A minibinder against a bacterial thioredoxin family protein

The surface this binder covers is made mostly of loops, with a short helical stretch between them. It belongs to a bacterial thioredoxin family protein and presents methionine, phenylalanine, leucine and proline side chains, bordered by a serine and an arginine.

Target sequence: MSKVKVEFINTCPCCDGYGDVLRDLAAKHPEQIDLKIYYMGKDFDYLPKYGPISRGTLIVNEKERFDELSRRVIEGAVKVALDKVND

Starting binder, 94 residues: SQLKKLIRLIRLLIRYLKKLLKRAKDKRIRRKIRRNIRRFRRLLRKVIKAAKEAGGHEEDEKTLKRIKKEMARLVREQIFIIDAARRAARAANN

Co-folded model of the target and the binder:
């Protein structure tokens, strides 16, 4: 089954709003989005895959990384990925 | 076990610090990297000792919580160093 894998490394409380945007998007597309949020300092499981990450970072399908985030950037990146799966 | 997973993670984080040290030119950044490595090595020794003392049994919850707390602190320090190294590299290119 083809799902968009969306991972977000939350590096500080200032990034919590981006997590909320992502949760809202995943809720709208529960069959298409596999969302995982990692909290720096609590979750260490992203480190073997991605290493230490200094900013809140969105990773789509384990390849595309976005570290200059906004609501628009997050929604756009997820929409592009969803469009590809729906193609 | 969780202690063995932490041993592997700490070794990985030290490897990342060593790679960063090879690229870092700023003297103050290099000192911070070396200090972070020393602190991770001290933590690694504590975790190895804790794993030996557990002897294949369940880890002591208080010990595991203390180790994870120190791990989190050292990871935050490493993140801070990575940011500083990035800024220093940009300044040197100007």
């Amino acid at each position: 089954m083809s799902k968009v894998k969306v991972e977000f490394i939350n590096t500080c409380p200032c990034c919590d709003g981006y997590g909320d945007v992502l949760r809202d998007l995943a809720a709208k597309h529960p069959e298409q989005i596999d969302l995982k949020i990692y909290y720096m300092g609590k979750d260490f499981d992203y480190l073997p895959k991605y290493g230490p990450i200094s900013r809140g970072t969105l990773i789509v399908n384990e390849k595309e990384r976005f570290d200059e985030l906004s609501r628009r950037v997050i929604e756009g990146a997820v929409k592009v990925a969803l469009d590809k799966v729906n193609d | 076990s969780q202690l063995k997973k932490l041993i592997r993670l700490i070794r990985l984080l030290i490897r990342y610090l060593k790679k960063l040290l090879k690229r870092a030119k700023d003297k103050r950044i290099r000192r911070k990297i070396r200090r972070n490595i020393r602190r991770f090595r001290r933590l690694l020794r504590k975790v190895i000792k804790a794993a030996k003392e557990a002897g294949g049994h369940e880890e002591d919850e208080k010990t595991l919580k203390r180790i994870k707390k120190e791990m989190a602190r050292l990871v935050r320090e490493q993140i801070f160093i990575i940011d500083a190294a990035r800024r220093a590299a940009r300044a040197a290119n100007n």

All structures and binding outcomes described here come from computation, not from experiment.

Two binder helices meet the target. On helix 1, L9, L12, L13 and Y16 cover the target's F44, L47, P48, G51 and P52. On helix 3, M71, A72 and R76 lie against the target's F44, G41 and M40, respectively. Further along, the binder's Q78 and I82 touch target P52, its I79 meets target M40, I53 and S54, and its D83 and R86 both hydrogen-bond to that serine.

Mutant 1. The double swap Y16I/R86F is predicted to be damaging relative to the starting design. It removes an aromatic ring from the target's G51 and P52, and replaces a hydrogen-bond partner of target S54 with a nonpolar side chain. The mutant cannot be placed reliably on the target, and either loss could be responsible.

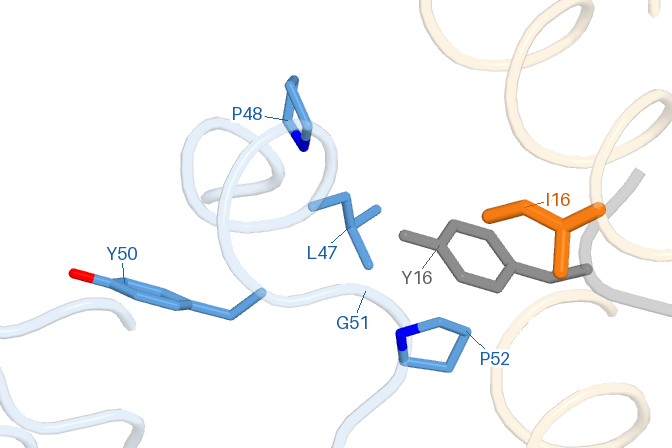
Y16I beside target L47, P48, Y50, G51 and P52, with the old side chain in gray, the new one in orange and target residues in blue. Here and below, any dashes link polar atoms that lie close in one sampled model; the description keeps to bonds found in a majority of the models.

Mutant 2. Made alone in the starting design, R86M is predicted to be damaging. Methionine is long and flexible like arginine, but lacks the charged group that hydrogen-bonds to target S54. No dependable model of the complex results, which suggests that length alone is not enough at this end of helix 3.

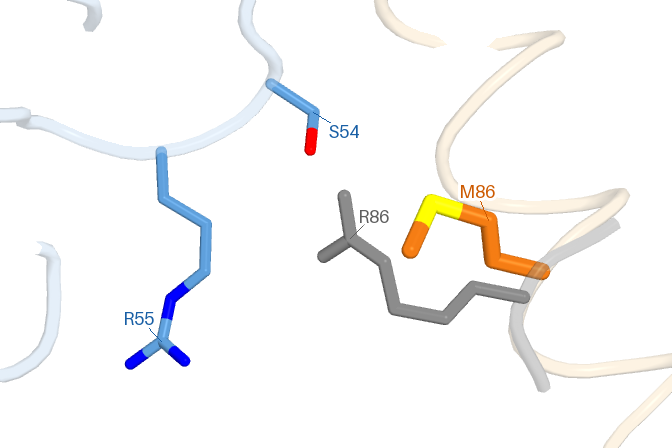
R86M near target S54 and R55.

Mutant 3. Q78M is predicted to be tolerated, with no clear gain or loss. Methionine rests on target P52 as glutamine does, so the proline ring appears to need only a neighboring side chain, with or without an amide. Binder R76 loses its contact with target M40 at no evident cost. The swap is not kept.

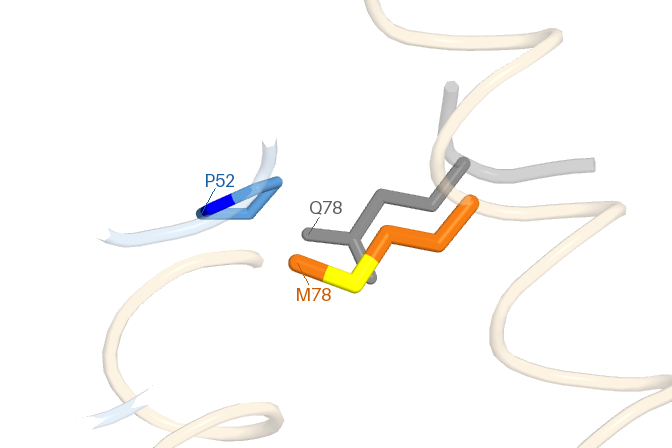
Q78M next to target P52.

Mutant 4. The prediction for L13P/D83S is that it is damaging. Binder L13 normally touches target L47, and binder D83 bonds to target S54, but their replacements have no trustworthy placement. Proline lacks a backbone amide hydrogen and may disrupt helix 1, although its effect cannot be separated from that of the serine.

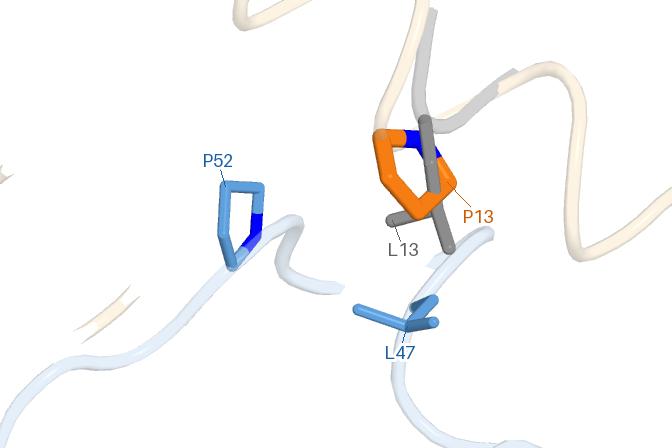
L13P with target L47 and P52.

Mutant 5. L12F/I79L is predicted to be damaging. One swap enlarges the side chain facing target P48, and the other moves a branch point beside target M40, I53 and S54. Both positions stay hydrophobic, so shape is a plausible cause, but the modelled complex is too uncertain to locate the problem.

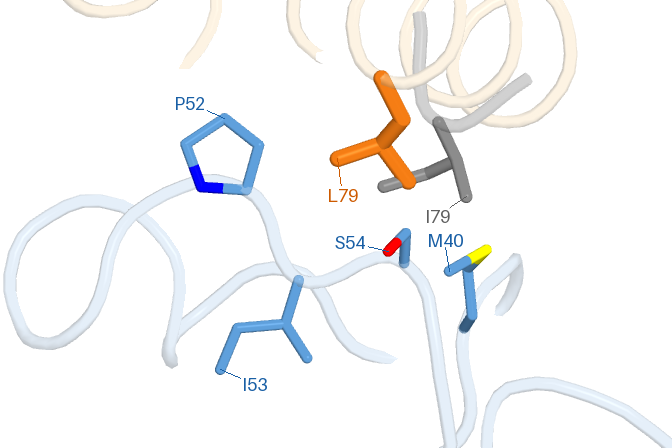
I79L among target M40, P52, I53 and S54.

Mutant 6. The single swap R86W is predicted to be damaging, and it leaves the binder without a well-defined position. Tryptophan can donate a hydrogen bond, but its rigid, neutral ring is a poor imitation of the arginine that reaches target S54. Taken with R86M, this points to a need for arginine's flexible polar tip or its charge.

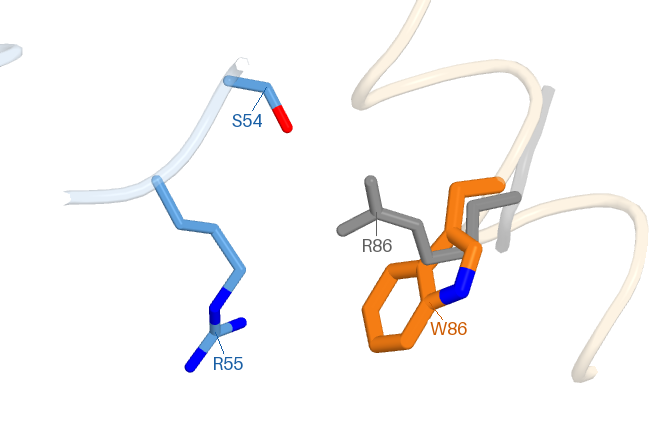
R86W beside target S54 and R55.

Mutant 7. Together, L12I/V75W are predicted to be damaging. Binder L12 sits on target P48, while V75 of helix 3 only grazes target F44. Isoleucine branches closer to the backbone than leucine, and tryptophan needs far more room than valine. Either might disturb the fit, but no reliable structure shows how.

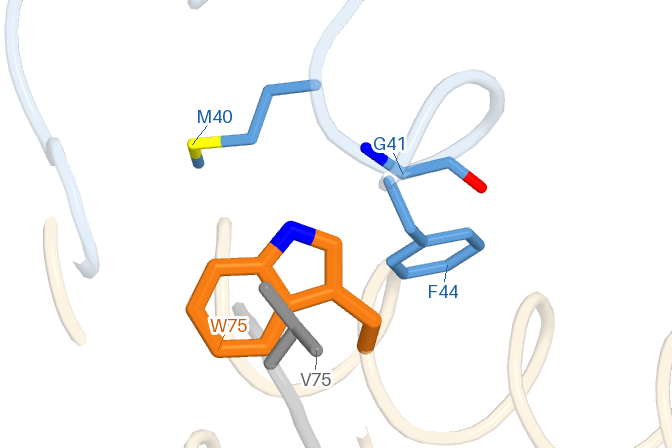
V75W facing target M40, G41 and F44.

Mutant 8. I82Y/R86I is also predicted to be damaging, so the starting design remains the best so far. Tyrosine adds bulk at the binder position touching target P52, and isoleucine cannot reproduce the arginine's hydrogen bond to target S54. The new contacts are uncertain. Since replacing R86 alone is already harmful, little can be concluded about the tyrosine.

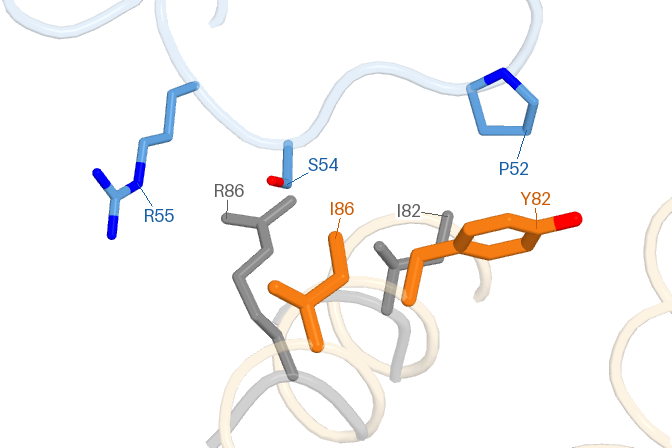
I82Y/R86I alongside target P52, S54 and R55.

Mutant 9. D83N is predicted to be tolerated, leaving the design about level with the start. Asparagine has nearly the shape of aspartate and makes a hydrogen bond to the same target residue, S54. A negative charge therefore seems unnecessary here. The swap is not carried forward.

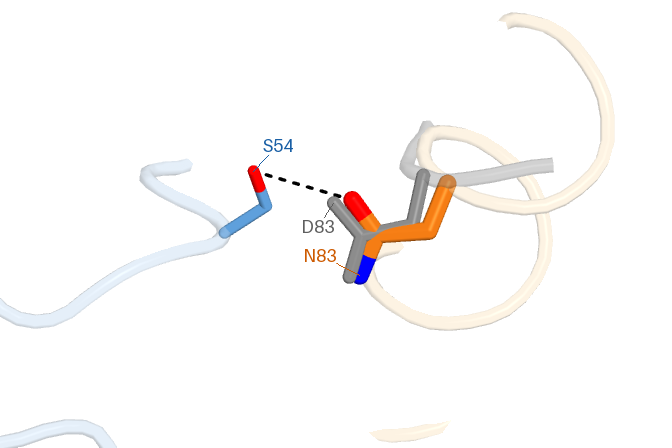
D83N next to target S54.

Mutant 10. A72G is predicted to be strongly advantageous. The alanine on helix 3 lies against target G41, whereas glycine only brushes target G41 and F44, and binder V75 now settles against target M40. Glycine usually costs a helix some stability, but removing the methyl group may let this helix seat itself better on the target loop. This mutant becomes the best design so far.

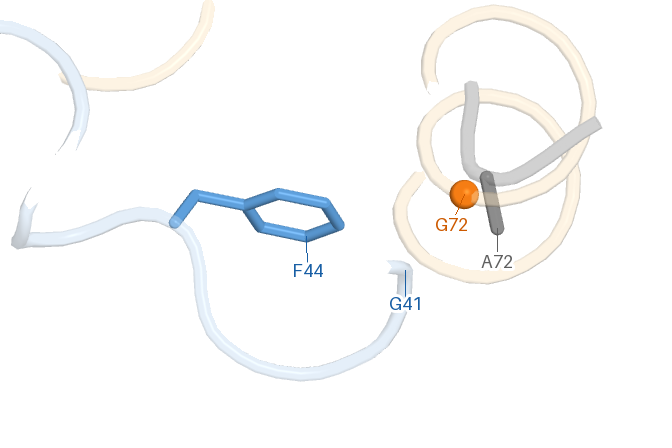
A72G opposite target G41 and F44.

Mutant 11. Added to A72G, I79V is predicted to be advantageous and is kept. In this background the isoleucine touches target M40, P52, I53 and S54. Valine, one carbon smaller, gives up the proline and retains the others. No new contact explains the gain, though a smaller side chain may fit more easily against these loops.

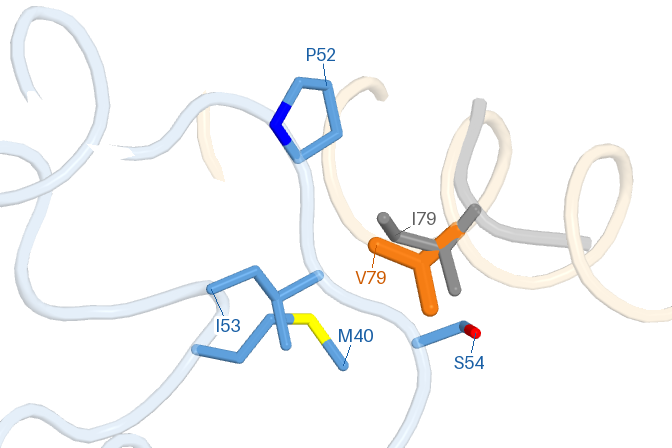
I79V with target M40, P52, I53 and S54.

Mutant 12. Against that design, L9I/V79A is predicted to be advantageous. The binder's L9 by now touches only target P48, while isoleucine also reaches target F44 and L47. Alanine at binder position 79 keeps target M40 and S54 but releases I53, and binder Y16 loses target G41. Broader hydrophobic coverage by helix 1, less bulk on helix 3, or both could account for the result. Both swaps join A72G in the best design so far.

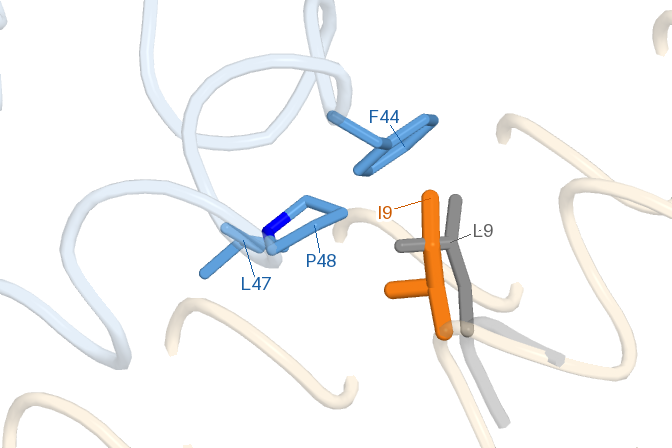
L9I against target F44, L47 and P48.

Mutant 13. I9R is predicted to be severely damaging. The isoleucine occupies a nonpolar patch formed by target F44, L47 and P48, and with arginine there is no convincing bound arrangement. The likely difficulty is that a long, charged side chain must shed water against groups that cannot compensate for it.

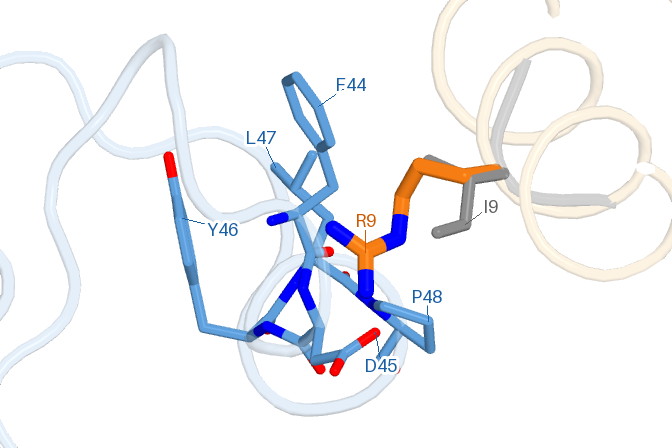
I9R laid onto the earlier design's pose, near target F44, D45, Y46, L47 and P48.

Mutant 14. Compared with the best design so far, L13W is predicted to be highly damaging. Tryptophan touches target L47 and P52 just as leucine does. Elsewhere, binder Y16 regains target G51 and binder Q78 loses target P52. These modest changes do not explain so large a penalty, although the bulky ring may alter how the two helices sit.

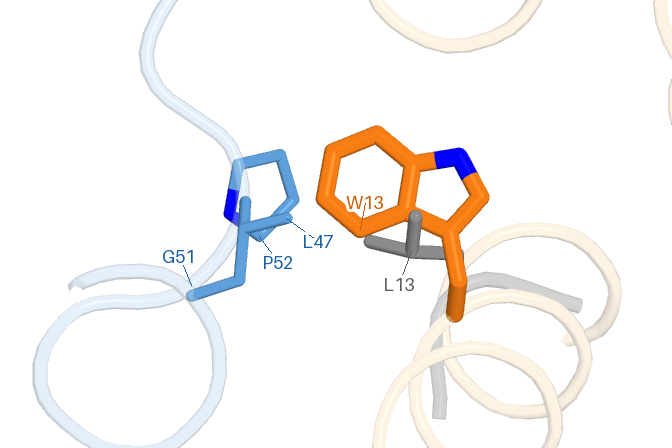
L13W beside target L47, G51 and P52.

Mutant 15. D83Y is predicted to be tolerated, with essentially no net change. The hydrogen bond to target S54 gives way to a glancing contact, and binder A79 also parts from that serine. The bond from position 83 thus appears dispensable in this design. With no advantage to the swap, aspartate stays.

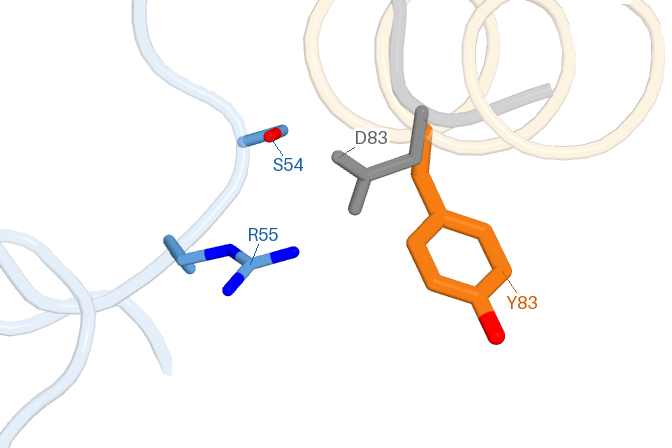
D83Y near target S54 and R55.

Mutant 16. The pair V75W/R86Q is predicted to be very damaging. In the best design so far, V75 nestles against target M40 and F44, where tryptophan may be too large. Glutamine removes the positive charge that binder R86 holds near target R55, but may be too short to preserve the bond to target S54. No credible complex emerges, and the two effects cannot be disentangled.

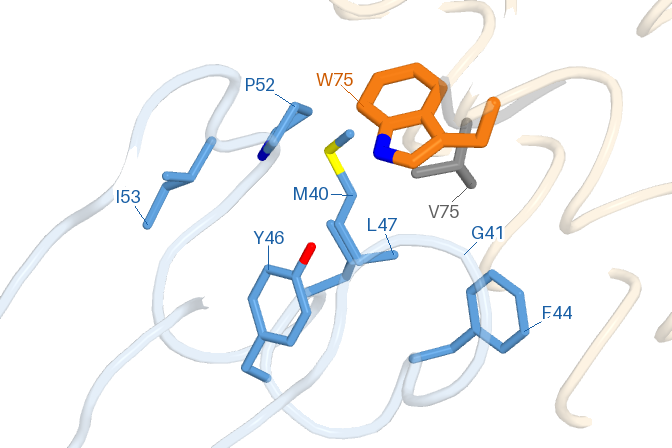
V75W amid target residues including M40, F44, L47 and I53.

Mutant 17. L13F/D83P is predicted to be strongly damaging. Phenylalanine keeps target L47 and P52 and adds G51, while binder Y16 gains contact with target Y50 and a hydrogen bond to its backbone. However, binder I9 trades target L47 for D45, and binder A79 leaves target M40. Proline makes no hydrogen bond to target S54, and binder R86 is no longer near target R55. A bulky ring shifting helix 1 or a proline distorting helix 3 could each outweigh the added contacts.

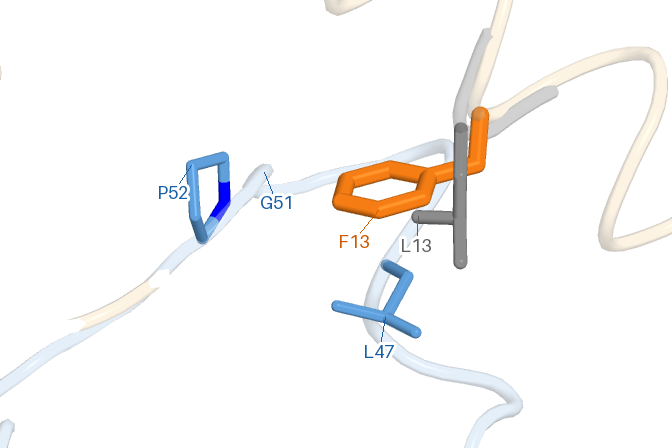
L13F with target L47, G51 and P52, the old binder laid onto the new pose.

The best design overall is mutant 12. It carries L9I/A72G/I79A relative to the start, a combination predicted to be strongly advantageous.

Final sequence: SQLKKLIRIIRLLIRYLKKLLKRAKDKRIRRKIRRNIRRFRRLLRKVIKAAKEAGGHEEDEKTLKRIKKEMGRLVREQAFIIDAARRAARAANN

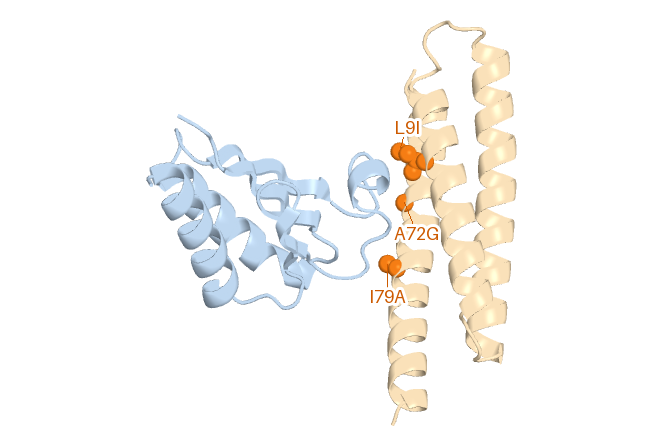
The whole final complex, with the target in pale blue, the binder in pale orange and the side chains that differ from the start as orange spheres.

On helix 1, the predictions favor medium-sized hydrophobic side chains over the target's F44, L47, P48 and P52. The binder's I9, L12 and L13 fill this role, with its Y16 alongside. On helix 3, K68, M71 and V75 gather around target F44, with the valine also meeting target M40, while binder Q78 and I82 flank target P52. Small residues are preferred where this helix crosses the loops, most clearly glycine at binder position 72, and also valine or alanine at 79. Arginine is favored at binder position 86, where it bonds to target S54, even though it and binder R90 lie near the like charge of target R55. Binder positions 78 and 83 are more permissive.

The predictions argue against replacing the binder's R86, or placing arginine at its position 9 or tryptophan at 13. Tryptophan at 75 and prolines within the helices also look unfavorable, though they appear only in paired swaps. Overall, the models favor a binder with compact nonpolar side chains on the hydrophobic patch, little bulk against the loops, and an arginine reaching the serine at the edge.